Researcher: The target is small ribosomal subunit protein uS10: MSLASRRKVRIRLYGTNPADLDQVAREIVDLAKKMGVAVRGPIPLPTKRLMVTVRRAPSGQGYHTFDHWELRISKRLIDIEASERVLRRLMTIRVPDTVKIELQLI

The starting antibody Fv, with heavy (HC) and light (LC) chains each numbered sequentially, is: VH: EVQLVQSGAEVKKPGASVKVSCKASGYTFNIVAIHWVRQAPGQGLEWIGYILPIIDLTTYRRKFQGRVTMTADTSTSTVYMELSSLRSEDTAVYYCARRDKKRTRTLAFAYWGQGTLVTVSS VL: DVQVTQSPSSLSASVGDRVTITCRSSQSLINEDGINDLSWYLHKPGKAPQLLIYEASTRASGVPDRFSGSGSGTDFTLTISSLQPEDFATYYCQQYDESPFTFGQGTKVEIK

Predicted structure:
Amino acid sequence: MSLASRRKVRIRLYGTNPADLDQVAREIVDLAKKMGVAVRGPIPLPTKRLMVTVRRAPSGQGYHTFDHWELRISKRLIDIEASERVLRRLMTIRVPDTVKIELQLI
Amino acid sequence: EVQLVQSGAEVKKPGASVKVSCKASGYTFNIVAIHWVRQAPGQGLEWIGYILPIIDLTTYRRKFQGRVTMTADTSTSTVYMELSSLRSEDTAVYYCARRDKKRTRTLAFAYWGQGTLVTVSS
Amino acid sequence: DVQVTQSPSSLSASVGDRVTITCRSSQSLINEDGINDLSWYLHKPGKAPQLLIYEASTRASGVPDRFSGSGSGTDFTLTISSLQPEDFATYYCQQYDESPFTFGQGTKVEIK
């Protein structure tokens, strides 16, 4: 911690419900502000789009026999100063099933 | 929904090491630490330390520093606690525990493993 | 290290009695959110501990309302309003404000 630049935790949030992502991101940013530590983000990253093609009707129906459904995976990035105290408090955040979190020390 | 399943009882001689496993059911070492707690016969609960698997961060109680090592295998959702240089006073039931990441904003241990008896005898 | 000390170390009581257990911390357990980082557990031989109370006064999911927690800062209380047969156990407080996350010495509640 006494070397060069301060260590950071990179937090990646992703899921199919953008409202849940933004709520978790707000909790993280608010926690950082309460602790008086530097935070950057939330930064929206490009949404991943997955296409699923499903046959709509039994064979022999009209010219529109397929549906295309799109699964959207929203992503957010947050960088926050790392310390044992910050990480301990991050471990208290509430995470709904719709949100996946990845952490990286940088 | 969360289950923590621990490895079976162990009998060891003084000076040996023991490695206890704790498999978390379902998915993901997320932002949730796995803590280890023990209870020696006739004694209270004693916190040993934790591991946060997603970044391999460990914190140990000072009396165990140098004898305890916690590791994680994220591919199998399993954490391990190894205690070396065993003594008779290390005879205890060892528990892994964690918080409820969905319902609470607290570190209090909502989920516990079933316990692993480690007996150290000559 | 933060020390938490329970009182009494044991007590005898009858079904239906009101039971009070105290926990005293060597320093304030109020965190950055103004919340007390103290929990209470029930522990029976051969079973894993069970979380009863967290944040000093919040009942964990599935815990009967006869269990209540109170107090703030350094002084905390677990109250069982009407003791039931299944409540004979050892009770522990734990602070989780500062590592190491220490437990109290325990309070054994025995049937009279």

Modeller: Every structure and binding outcome here is a prediction from a modelled interface, not a measurement.

Researcher: What does LC E32K do?

Modeller: Computed binding goes down sharply. LC Glu32 forms salt bridges with target Arg85 and Arg89, whereas the lysine mutant cannot be placed reliably on the target. A positive charge facing those arginines probably turns attraction into repulsion. The starting design remains the baseline.

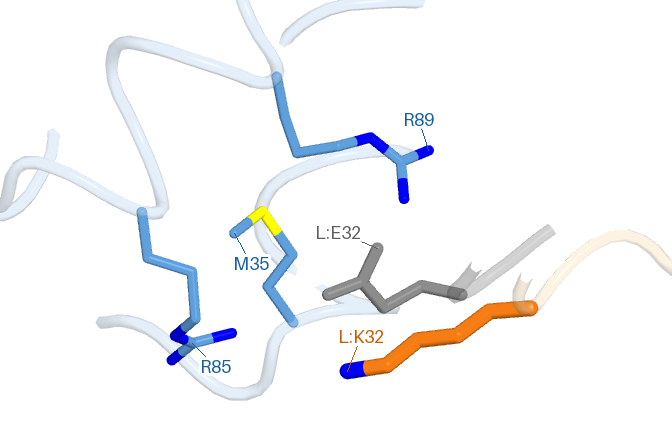
LC E32K near target Met35, Arg85 and Arg89, with the old side chain gray, the new one orange and target residues blue. Only one of the repeated predictions is pictured each time, with dashes for its possible hydrogen bonds; only those that persist from model to model count as bonds in the text.

Researcher: How about HC K102S?

Modeller: Predicted binding is essentially unchanged, so the baseline stays. HC Lys102 rests against target Asp97 in a salt bridge, while serine only grazes target Arg94 and Val95. Elsewhere, LC Glu32 gains contact with target Lys34 and Met35. The bridge appears dispensable.

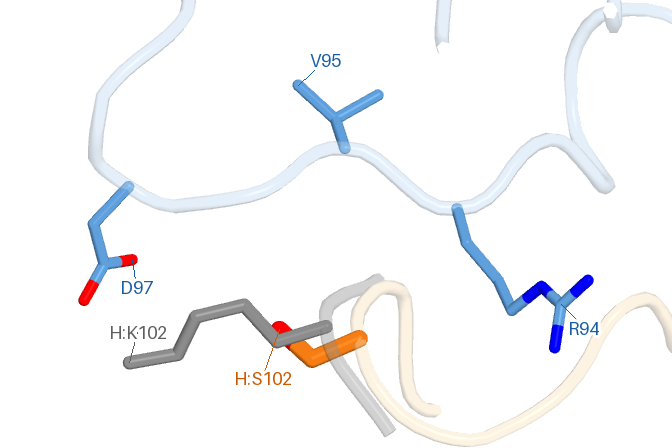
HC K102S beside target Arg94, Val95 and Asp97.

Researcher: And HC Y50I?

Modeller: It is computed to be strongly unfavorable, and is dropped. HC Tyr50 hydrogen-bonds to target Glu84 and lies against target Met91. Isoleucine, shorter and unable to make that bond, yields no dependable complex. Hydrophobic character alone seems insufficient here.

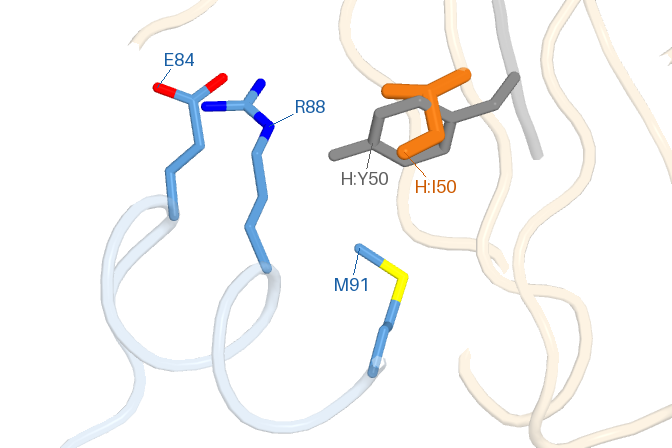
HC Y50I with target Glu84, Arg88 and Met91.

Researcher: What happens with HC R105M?

Modeller: Computed binding holds about level. HC Arg105 lies along target Arg94, whereas methionine just brushes target Thr92. HC Lys102 loses its packing against target Asp97, but LC Glu32 reaches target Lys34 and Met35, and the LC Asp97 backbone hydrogen-bonds to target Arg88. These shifts may cancel out. Arginine stays.

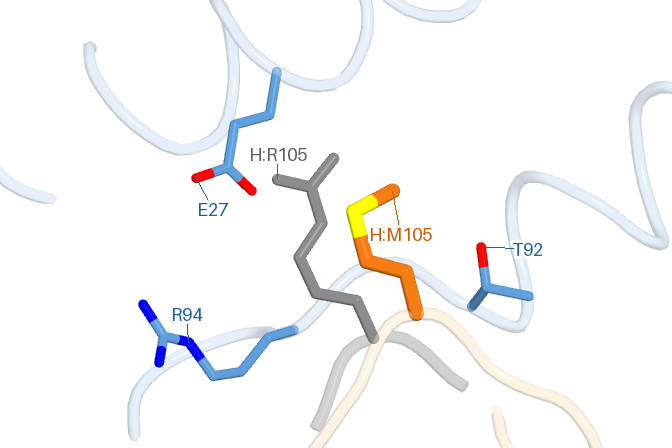
HC R105M near target Glu27, Thr92 and Arg94.

Researcher: What about HC K102A?

Modeller: Predicted binding is about the same, and the baseline holds. Alanine gives up the salt bridge to target Asp97 and only skims that region. Neighboring HC Lys101 takes over the bridge, although the serine mutant suggests that no replacement is needed.

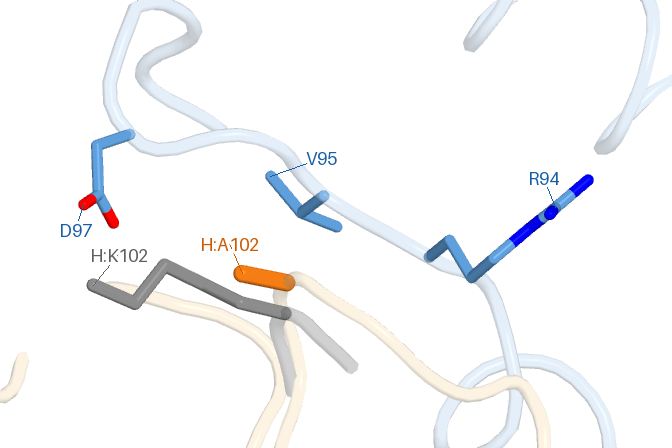
HC K102A with target Arg94, Val95 and Asp97.

Researcher: How does LC N31A fare?

Modeller: Predicted binding is reduced, so asparagine stays. LC Asn31 makes only glancing contact with target Arg89, yet the alanine mutant has no trustworthy placement. The contacts don't explain this; asparagine might help shape the loop carrying LC Glu32 and Asp33.

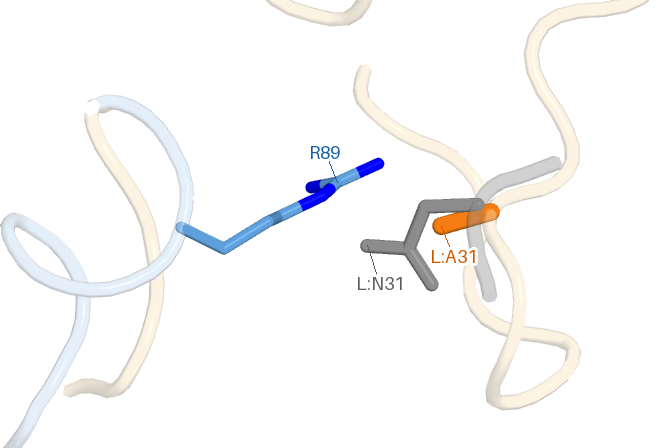
LC N31A beside target Arg89.

Researcher: And HC I31N + HC A33K?

Modeller: This mutant is far less likely to bind, by the model, and is set aside. HC Ile31 nestles among target Leu90, Met91, Ile93 and Leu103, and HC Ala33 lightly touches target Met91. With both changed, the binding geometry is uncertain. Lost hydrophobic packing, a bulky new charge or both could be responsible.

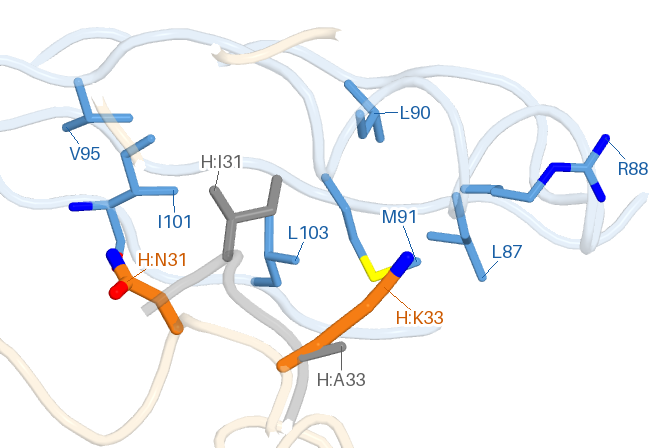
HC I31N + HC A33K overlaid on the baseline pose, near target Leu90, Met91 and Leu103.

Researcher: What does HC A33R do alone?

Modeller: Computed binding goes down steeply, and alanine is kept. Its light contact with target Met91 gives way to no convincing complex at all. Arginine is probably too large, and too charged, for the space beside that methionine. Lysine may have the same difficulty in the previous pair.

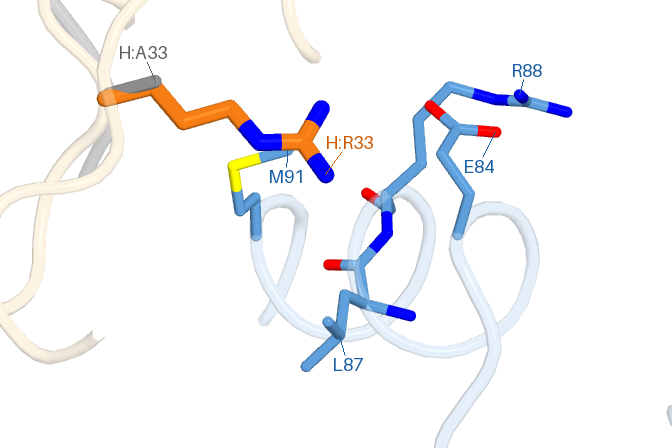
HC A33R overlaid on the baseline pose, with target Glu84, Leu87, Arg88 and Met91.

Researcher: How about HC N30Y?

Modeller: Predicted binding is improved, making this the new baseline. Asparagine grazes target Ile101 and tyrosine grazes target Val95, so direct contact explains little. Elsewhere, HC Ala33, HC Leu107 and LC Glu32 gain packing against target Met91, Arg88 and Met35, respectively. HC Arg99 loses its packing against target Met91 and Thr92 and its hydrogen bond to the target Ile93 backbone. The benefit may come from the interface resettling.

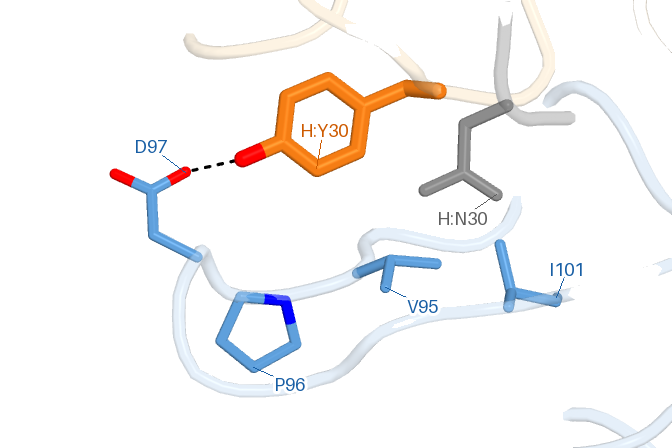
HC N30Y near target Val95, Pro96, Asp97 and Ile101.

Researcher: What about HC Y30H + HC T104W?

Modeller: The pair is computed to be highly unfavorable and is not kept. HC Tyr30 and Thr104 only brush target Val95 and Arg94, respectively, and the mutant cannot be positioned with confidence. Tryptophan might crowd the target loop, but its effect can't be separated from the histidine's.

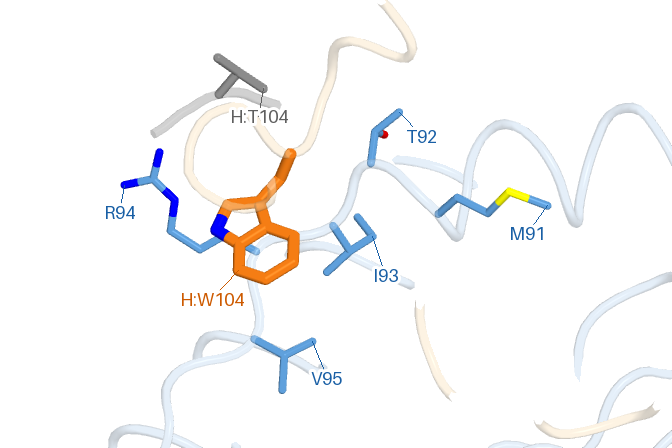
HC T104W overlaid on the baseline pose, along target Met91 through Val95.

Researcher: And HC L52Y?

Modeller: Predicted binding is effectively unchanged, so leucine stays. Tyrosine preserves the contact with target Met91 and adds target Arg88. HC Arg99 and Arg105 gain contacts with target Thr92, but HC Ala33 and Tyr50 lose target Met91, and HC Arg105 loses a salt bridge to target Glu27. It looks like an even trade.

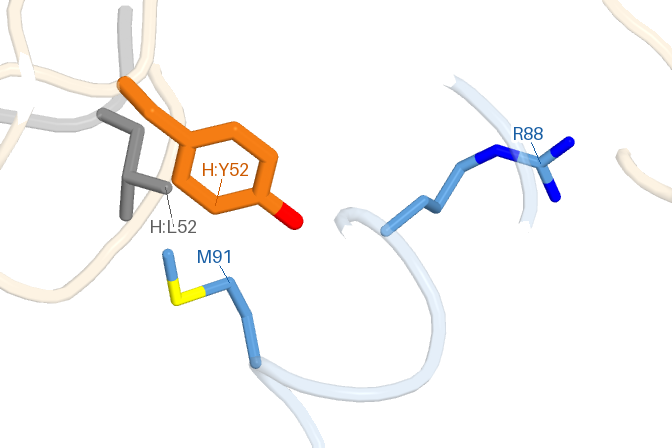
HC L52Y beside target Arg88 and Met91.

Researcher: What comes of HC I54M + LC N31Q?

Modeller: Computed binding goes far down, and neither mutation is retained. In the baseline, HC Ile54 sits against target Leu103 and LC Asn31 skims target Arg89; the mutant has no credible bound arrangement. The alanine result suggests LC position 31 is sensitive, but either mutation could contribute.

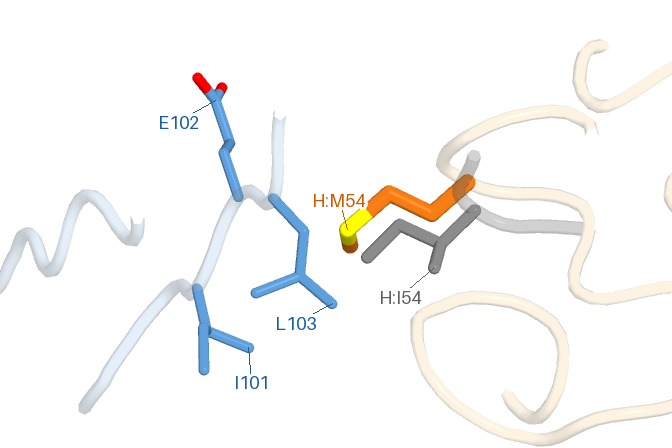
HC I54M with target Ile101, Glu102 and Leu103.

Researcher: How does HC Y50F fare?

Modeller: Predicted binding is greatly reduced, so tyrosine remains. Phenylalanine keeps the ring that meets target Met91 but lacks the hydroxyl that bonds to target Glu84, and no reliable complex emerges. Together with the isoleucine result, this points to the hydrogen bond as the important feature.

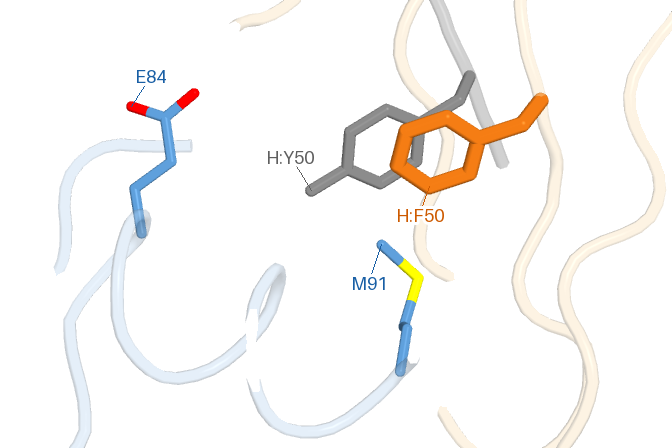
HC Y50F beside target Glu84 and Met91.

Researcher: What does LC S99T do?

Modeller: Computed binding goes up by a large margin, and this becomes the baseline. Serine scarcely reaches target Glu84 and Arg88, while threonine packs against both and hydrogen-bonds to that glutamate. Its extra methyl group plausibly fills a gap and orients the hydroxyl. The gain comes despite HC Ala33 and Tyr50 losing their packing against target Met91.

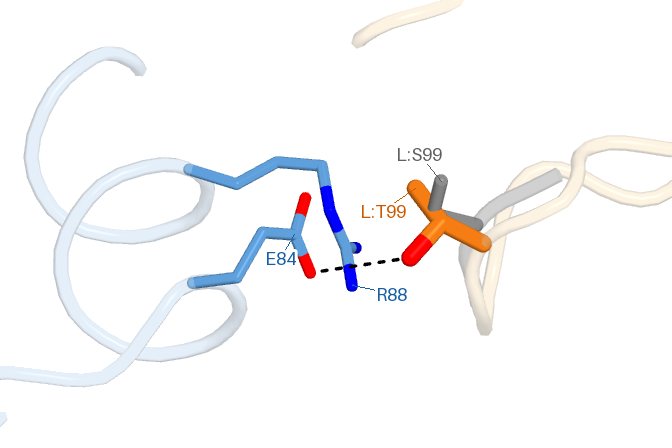
LC S99T with target Glu84 and Arg88.

Researcher: And HC T59M + HC R99L?

Modeller: By the model, this mutant is less likely to bind, so the baseline stands. Methionine, like threonine, contacts target Glu84. Leucine cannot reproduce the hydrogen bond from HC Arg99 to the target Met91 backbone, and LC Thr99 loses its packing against target Glu84. New hydrogen bonds from HC Lys101 to the target backbone at Met91 and Ile93 apparently don't compensate. Neither mutation can be blamed alone.

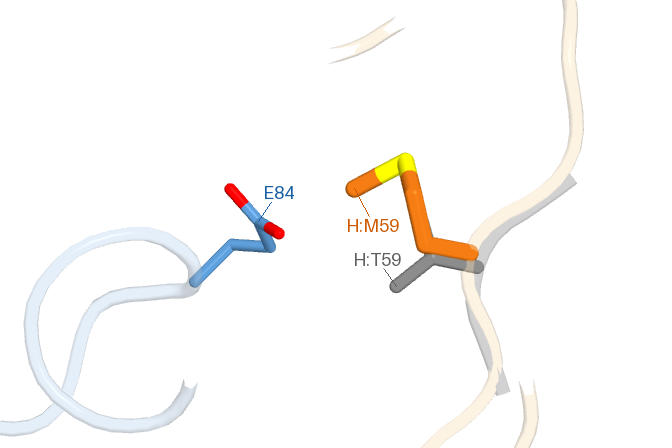
HC T59M beside target Glu84.

Researcher: How about LC E32W?

Modeller: It is computed to be unfavorable, and glutamate stays. Tryptophan lies against target Leu31, Lys34, Met35 and Arg89 but forfeits the salt bridges to target Arg85 and Arg89. LC Asp97 and Asp33 also lose their respective bridges to those arginines. As with lysine, the inference is that this position needs its negative charge.

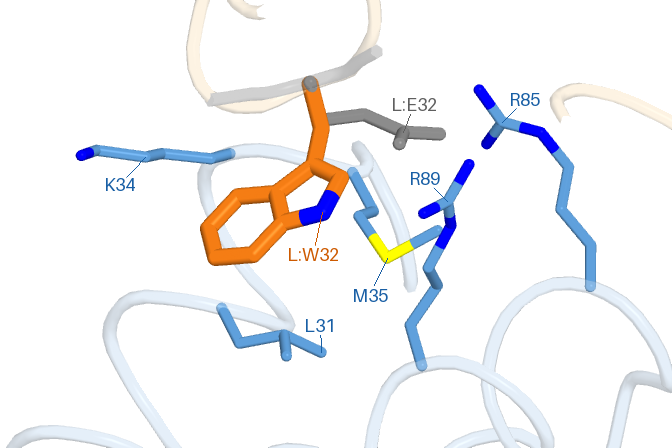
LC E32W among target Leu31, Lys34, Met35, Arg85 and Arg89.

Researcher: What happens with HC Y30N + HC L57Y?

Modeller: The pair is computed to be favorable and becomes the baseline. Neither tyrosine nor the restored asparagine at HC position 30 now makes lasting contact with the target. HC Tyr57 keeps leucine's contact with target Leu87 and extends to target Glu84. HC Ile31 also gains packing against target Met91 and Leu103, and HC Ala33 against that methionine. The contacts suggest a role for the new ring, but no mutant isolates it.

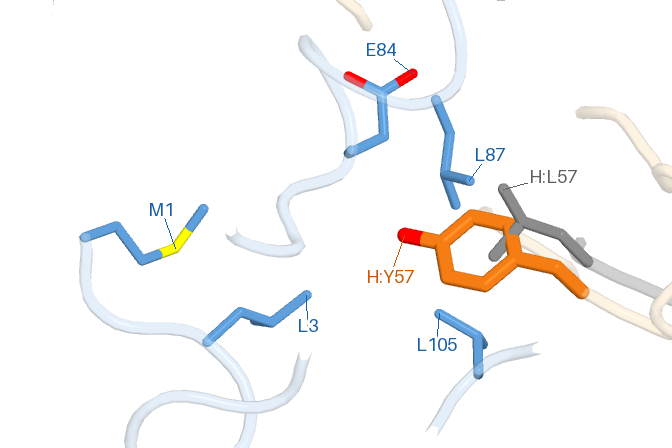
HC L57Y near target Met1, Leu3, Glu84, Leu87 and Leu105.

Researcher: Which design is best overall?

Modeller: That one, with predicted binding greatly improved over the start. Since HC position 30 is back to asparagine, it differs only by HC L57Y + LC S99T: VH: EVQLVQSGAEVKKPGASVKVSCKASGYTFNIVAIHWVRQAPGQGLEWIGYILPIIDYTTYRRKFQGRVTMTADTSTSTVYMELSSLRSEDTAVYYCARRDKKRTRTLAFAYWGQGTLVTVSS VL: DVQVTQSPSSLSASVGDRVTITCRSSQSLINEDGINDLSWYLHKPGKAPQLLIYEASTRASGVPDRFSGSGSGTDFTLTISSLQPEDFATYYCQQYDETPFTFGQGTKVEIK

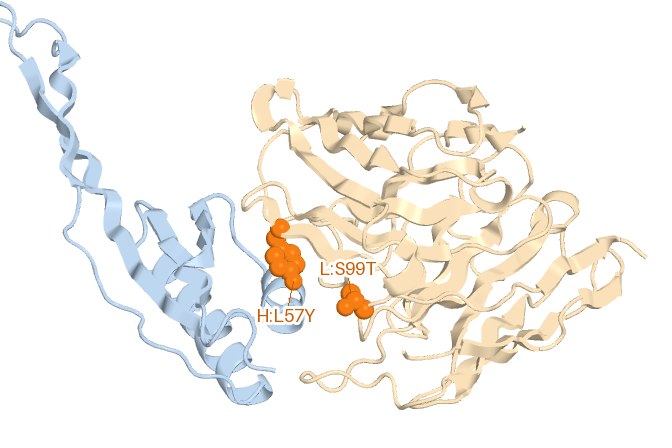
The final complex, with the target pale blue, the binder pale orange, and HC Tyr57 and LC Thr99 as orange spheres.

Researcher: So what does this target want from a binder?

Modeller: The predictions favor hydroxyl groups directed at helical target Glu84, from HC Tyr50 and LC Thr99, with HC Tyr57 packed alongside. They also favor acidic side chains at LC Glu32, Asp33 and Asp97, facing the basic patch of target Lys34, Arg85 and Arg89.

In the best design, nonpolar HC Ile31, Ala33, Leu52 and Ile55 cover target Leu87, Leu90 and Met91 on the helix and target Leu103 and Leu105 on the strand. HC Leu107 and LC Phe101 lie against target Arg88, and HC Arg99 hydrogen-bonds to the target Met91 backbone. HC positions 52, 102 and 105 tolerate the replacements tried without computed gain.

The predictions argue against removing the HC Tyr50 hydroxyl, putting a long charged side chain at HC position 33, replacing LC Asn31, or trading the negative charge of LC Glu32 for a positive charge or an aromatic ring.